Designing a minibinder against a Corallococcus YwqK family antitoxin

Our target is the YwqK family antitoxin of a toxin-antitoxin system from Corallococcus.

Here is its sequence: MQRVQFDDLMVGDDQLMFWGDRPFSGVAFELFPNGRLAIETGYAEGLMEGGSRTWSELGVVVEEVQHWGGVRHGPSRSWDEEGRLRVEAVYEYGILVAEQRWSESGEKEGGWRMGPDDKLFRMLELNRARFGGRAPPV

And here is our starting binder: MKEVFEAMEEILDFAEKYFENEEGKFFIKEFKIRLKKKKKKKFKKKIIILEFLNFLRFNLKNF

Co-folded model of the target and the binder:
């Protein structure tokens, strides 16, 4: 699996990322100025796919995201720099479907889930119908 | 092509002109909020813009 710096990739037609003259498959990464790893993002055929992980400048994982088709799709988590879970979410087709937040003390600070009255519900239904047979299960 | 990543707000404003329905406009608004929250991490802004552009590609047929 090829690893390349994100800045060495080129954006081509339809926002596909290219490595040389081919759509990129592999892992793209970026470093902080201090040389530590800042982000790693999986790619398949020019589109973000699979896991993506973000670190703080201190080397602590602060965010994990799943992609398919270049958009967020699947579970997502974020932490503070002390390693405390702060947000857990689920995306489908780039649309937030569910979210749970926690306080610094670990107390739940409310949760939210997509319902029929939410503005993006119709768009979510359309994408499920269009891509549900192709996208990974959430 | 890298200039696209650096012109983030202009790209979002342009997309608002082309996204005529209320669902699309609401989604663009939500992406703008996410972008503002990532003030310190320029590489995260690039990722957010790519996620947004790909979301637009998913939904272009609704125009």

Nothing here is measured in a lab: the structures are predicted, and each effect is judged from the modelled interface.

We begin with K39S and F58L, which, compared with the starting binder, are predicted to enhance affinity. Binder position 39 makes no steady contact either way. Leucine at 58 gives up the target's W68, G69 and Y93 but keeps V71, F131 and a backbone hydrogen bond to R130, so a smaller hydrophobic group may fit more comfortably. Both replacements enter the template, the best design so far, on which each new variant is built.

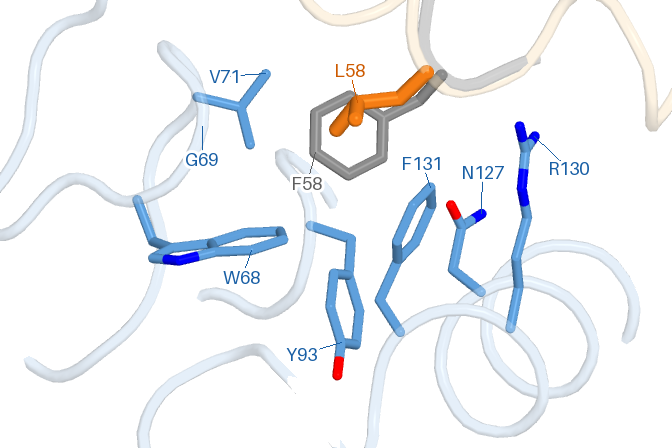
Here is F58L, with the old side chain in gray, the new one in orange, and target residues including V71, R130 and F131 in blue. Only one of the repeated predictions is pictured each time, with dashes for its possible hydrogen bonds; the text goes by what most predictions agree on, which may be fewer bonds.

We evaluate K44R with K61H, and the computed call is neutral. Arginine keeps the salt bridge to the target's E63, shedding both a hydrogen bond to T54 and an approach to the like-charged R72. Histidine rests against the target's R130. These small trades may cancel, and the template stays.

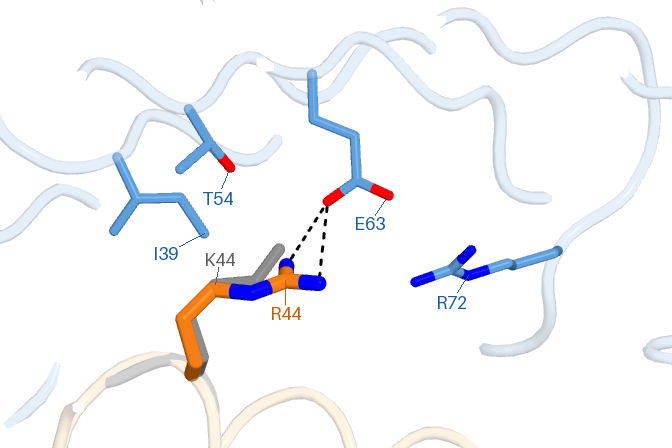
K44R is shown with the target's T54, E63 and R72.

Per the model, L50W with L58T probably lowers affinity, so we keep neither. Tryptophan leans on the target's V11 and M17, which the binder's M1 loses, suggesting that the bulky ring crowds it out. Threonine, shorter and more polar than leucine, lets go of the target's V71.

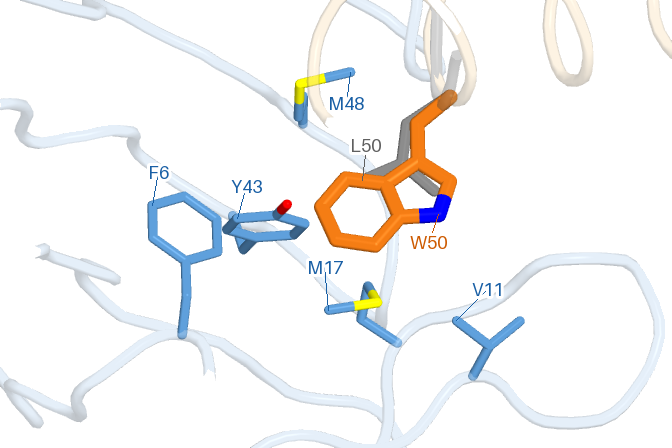
L50W appears near the target's V11, M17 and Y43.

Introducing E51L and N62Y lowers predicted affinity, and the template stands. The binder's E51, in the third helix, forms a hydrogen bond to the target's H67 and a salt bridge to R72. Leucine can make neither. That loss plausibly outweighs the added packing, including tyrosine's reach to the target's M123.

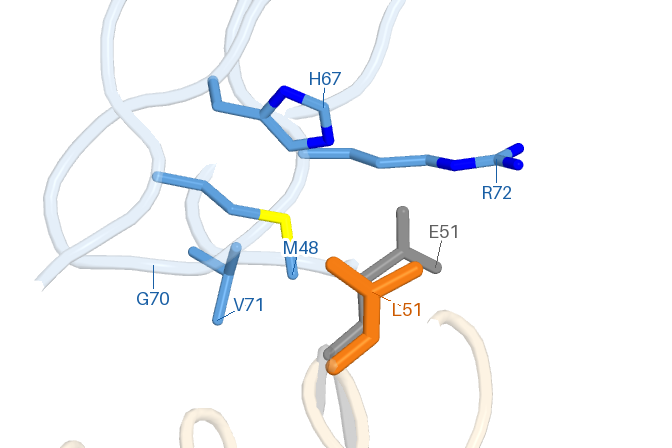
We see E51L beside the target's M48, H67 and R72.

F27M with R34M is expected to improve binding, and both join the template. These sit in the binder's second helix. Methionine at 27 touches the target's L120, as phenylalanine did. Methionine at 34 has no steady partner but removes a positive charge near the target's R72, so relief of repulsion may contribute.

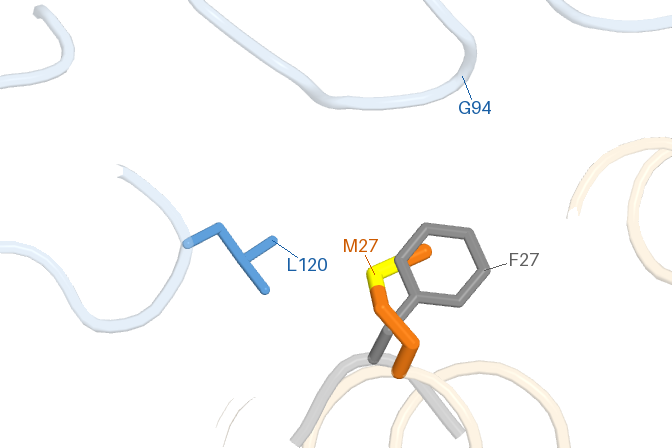
F27M is drawn with the target's G94 and L120.

N21T and L53I, compared with the template, are predicted to preserve affinity, and we leave them behind. Binder position 21 stays off the interface. Isoleucine at 53 meets the target's Q15 more fully than leucine, while the binder's R57 loses the target's D14, perhaps an even exchange.

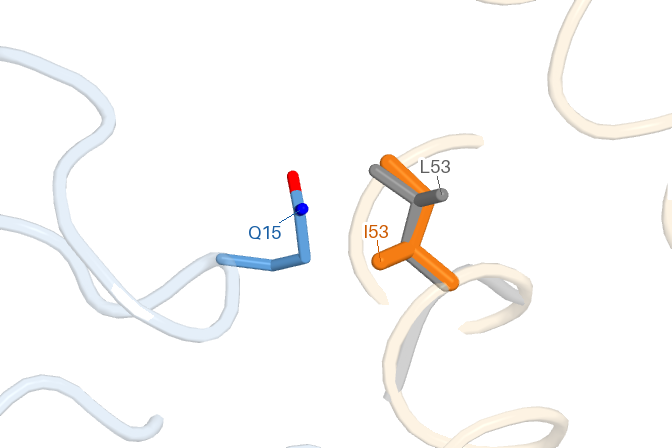
This is L53I next to the target's Q15.

For L50H with E51Q, the computed call is strongly unfavorable, so the template holds. Glutamine keeps the hydrogen bond to the target's H67 but loses the salt bridge to R72, which suggests that the charge matters. Histidine gains hydrogen bonds to the target's Y43 and Q15 backbone, yet placing a polar ring against M17 and M48 may carry its own cost.

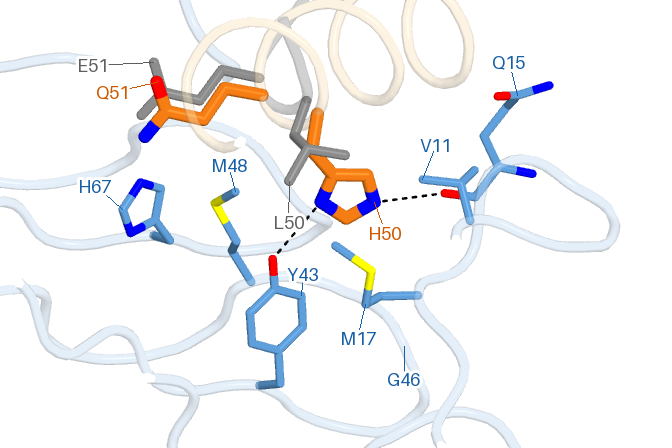
E51Q and L50H appear among the target's Q15, M17, Y43, M48 and H67.

According to the model, M1I with F19Y probably lowers affinity, and neither is kept. The binder's M1 lies against the target's F6, D7 and M17, with a backbone hydrogen bond to L9. Isoleucine picks up the target's V11 but loses D7 and that bond, possibly loosening the binder's tip. Tyrosine at 19 loses a light touch on the target's M123.

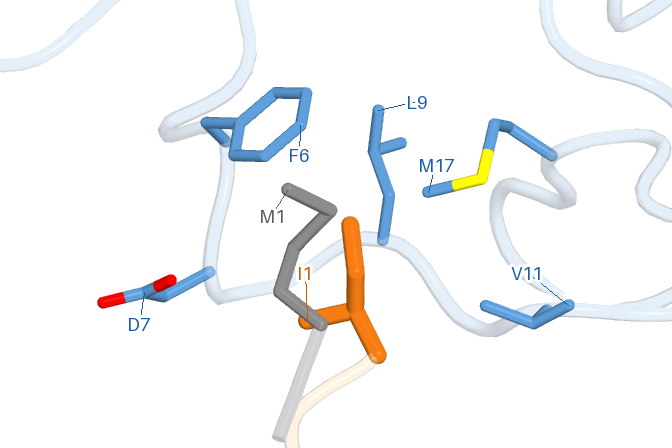
M1I is shown with the target's F6, L9, V11 and M17.

Putting E23K and F43H into the binder lowers its predicted affinity, so we drop both. Lysine at 23 leaves the target's L120 and M123. Histidine at 43 gains the target's F6 and a hydrogen bond to E30, but abandons F32, A38 and T54, a patch that may prefer a nonpolar ring. The whole binder also shifts, making the cause harder to place.

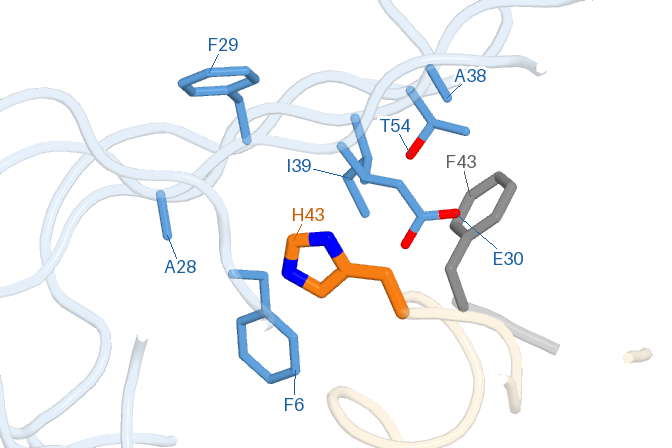
We see F43H with the target's F6, E30, A38 and I39.

E51S with R57K is expected to impair binding, leaving the template unchanged. Serine is short and uncharged, so it only grazes the target, losing glutamate's bonds to H67 and R72 there. Lysine at 57 trades the target's L47 for a hydrogen bond to the D14 backbone, apparently without making up the difference.

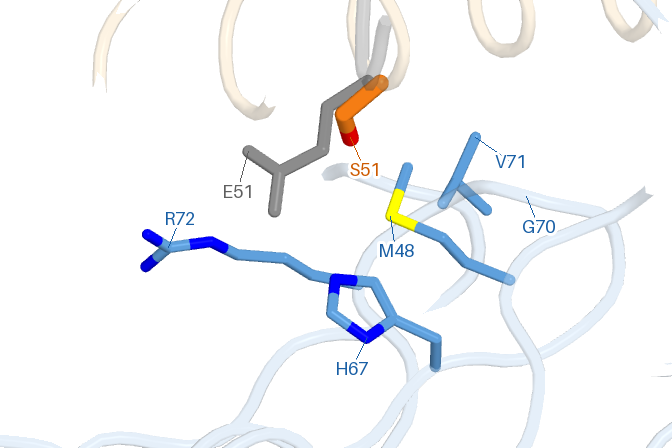
E51S is drawn beside the target's H67, V71 and R72.

F19Q and E51M, compared with the template, are predicted to reduce affinity sharply, and both are set aside. Methionine reaches the target's M48 and R72 but lacks glutamate's polar bonds, so length alone seems insufficient. Glutamine at 19 loses the faint contact with the target's M123.

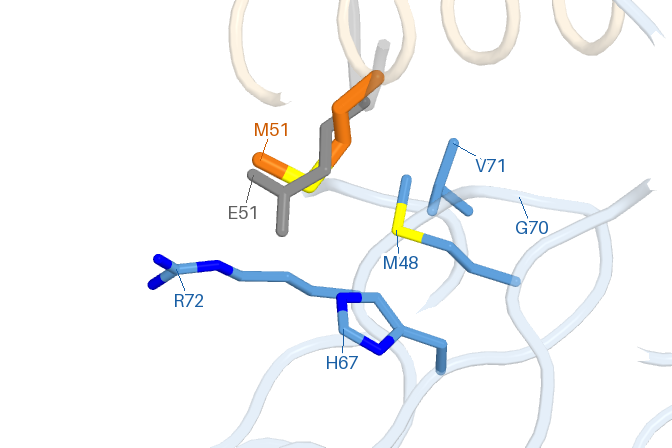
This is E51M near the target's M48, H67 and R72.

We evaluate F19L with L58F, and the predicted effect is unfavorable, so the template stays. Leucine at 19 has no steady partner. Restoring phenylalanine at 58 adds the target's W68 and Y93 and a backbone hydrogen bond to R130. Notice that broader contact need not mean a better prediction.

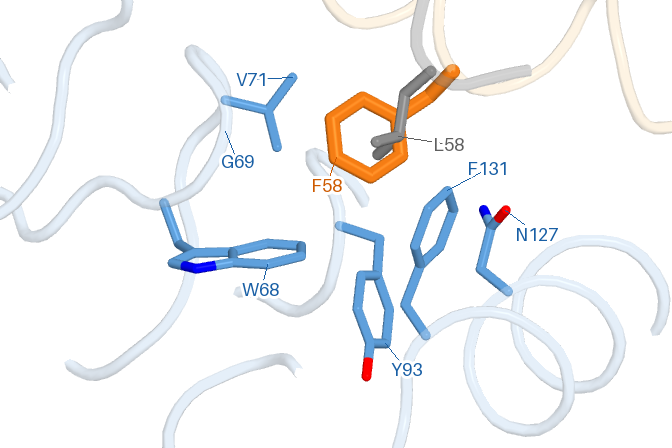
L58F appears with the target's W68, V71, Y93 and F131.

Per the model, K46R with L58F probably lowers affinity, and we keep neither. Arginine retains the salt bridge to the target's D7, adds one to E30 and touches F6, while phenylalanine spreads onto W68 and G69. Those gains do not explain the result. Losses elsewhere might, including the bridge from the binder's K41 to the target's E57.

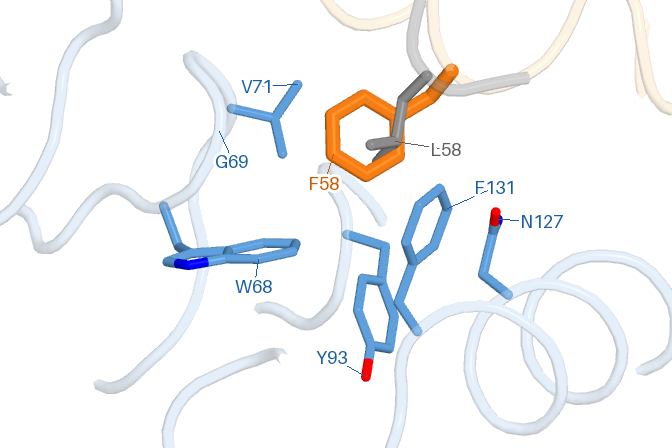
L58F is shown among the target's W68, G69, V71 and F131.

Introducing M1L and F26K lowers modelled affinity, so neither goes forward. Leucine loses methionine's whole foothold around the target's F6, L9 and M17. Lysine at 26 comes away from the target's K119 and L120, perhaps because a positive charge is unwelcome beside another lysine and a leucine.

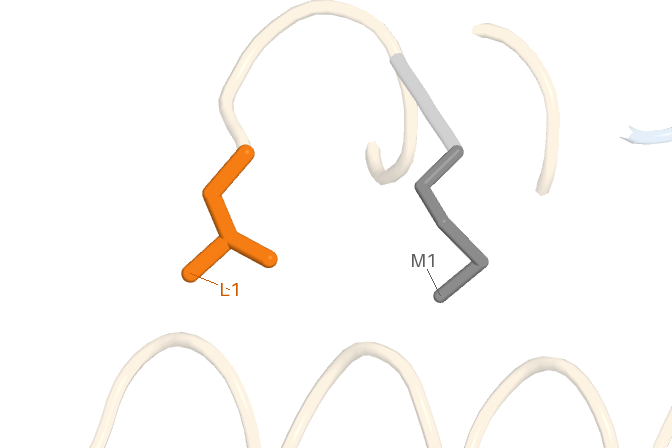
M1L is shown with the old binder laid onto the new pose, and no target residue close enough to draw.

F26I with L53A is expected to improve binding greatly, and both enter the template. Isoleucine keeps the target's K119 and L120, and alanine settles against Q15, which leucine only brushed. The binder's M1 moves from the target's M17 to M10 and F18, and the binder's K2 gains a backbone hydrogen bond with the target's V11. Smaller side chains may allow closer seating, though we cannot credit either replacement alone.

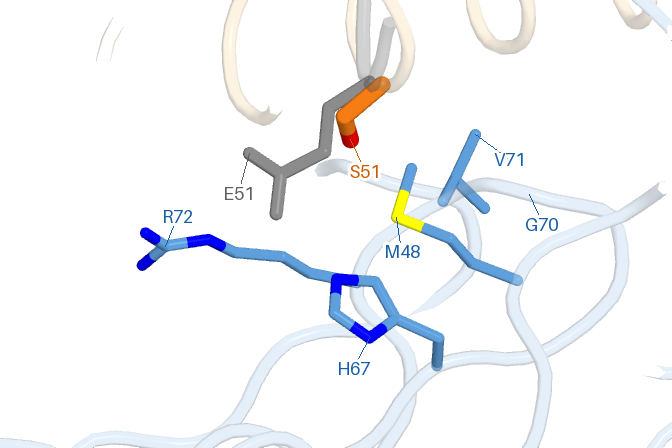
For comparison with an intervening variant, E51S is shown with the target's H67, V71 and R72.

That intervening variant, E51S with L60F, is built just before F26I and L53A, and compared with that earlier template it is predicted to reduce affinity, so neither replacement is kept. Binder position 60 has no steady contact either way, which points to serine's lost bonds with the target's H67 and R72 as the likely cost. We therefore continue from the template carrying F26I and L53A.

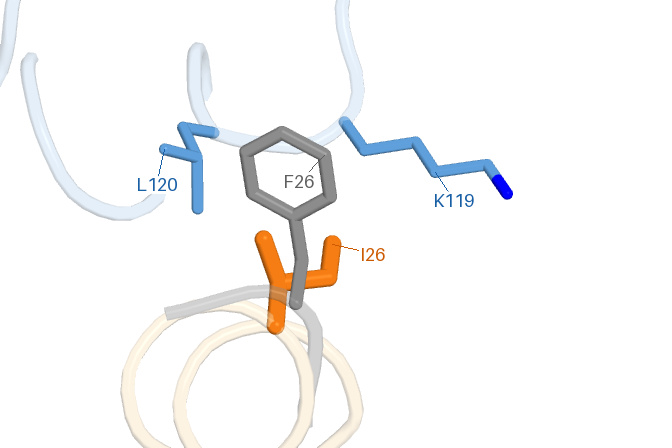
F26I is drawn with the target's K119 and L120.

For I11T with K46R, the computed call is unfavorable, and the template holds. Arginine again adds the target's F6 and E30. Binder position 11 has no steady target contact, but the nearby V4 and A7 lose the target's M17 and V11, respectively. Threonine may unsettle the first helix, or arginine may disturb its seating.

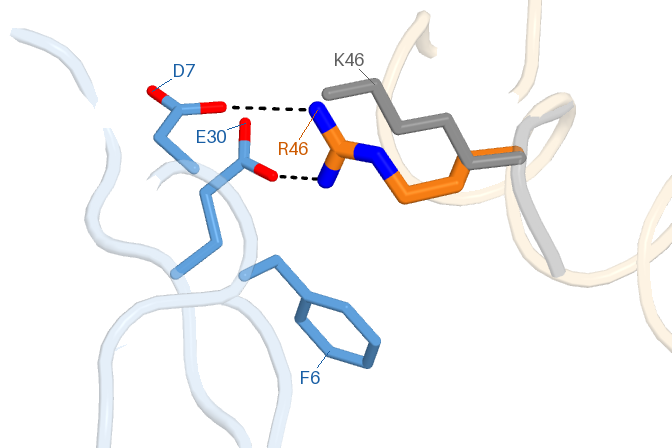
K46R appears beside the target's F6, D7 and E30.

Our best design carries F26I, F27M, R34M, K39S, L53A and F58L, and is predicted to bind far better than the start, with a confidently modelled interface.

Here is its sequence: MKEVFEAMEEILDFAEKYFENEEGKIMIKEFKIMLKKKSKKKFKKKIIILEFANFLRLNLKNF

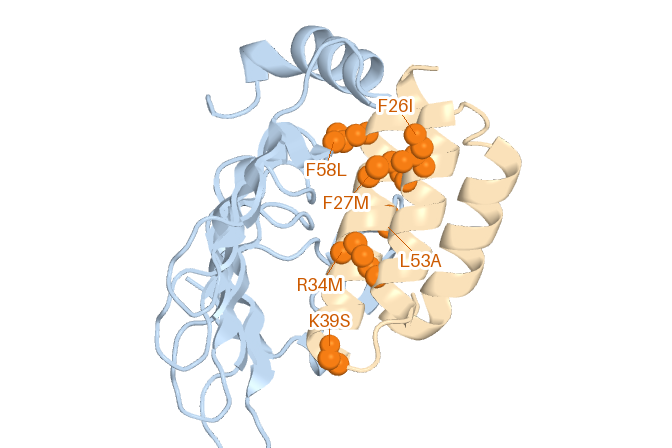
The final complex shows the target in pale blue and the binder in pale orange, with side chains that differ from the start as orange spheres.

So what does this target want? Replacements come in pairs here, so each lesson is an inference. Most consistently, the predictions favor glutamate at binder position 51, facing the target's H67 and R72; every variant that removes it fares worse. Along the same helix, they favor phenylalanine at 43, a positive charge at 44 for the target's E63, lysine at 46 for the target's D7, leucine at 50 and 58, and a small alanine at 53.

Elsewhere on the binder, they favor methionine at 1, with the adjoining backbone bonded to the target's strand, and moderate hydrophobic groups at 26 and 27 against the target's L120. They discourage positive charge at binder positions 23, 26 and 34, histidine at 43 and 50, and extra bulk at 46, 50 and 58, even where it adds contacts.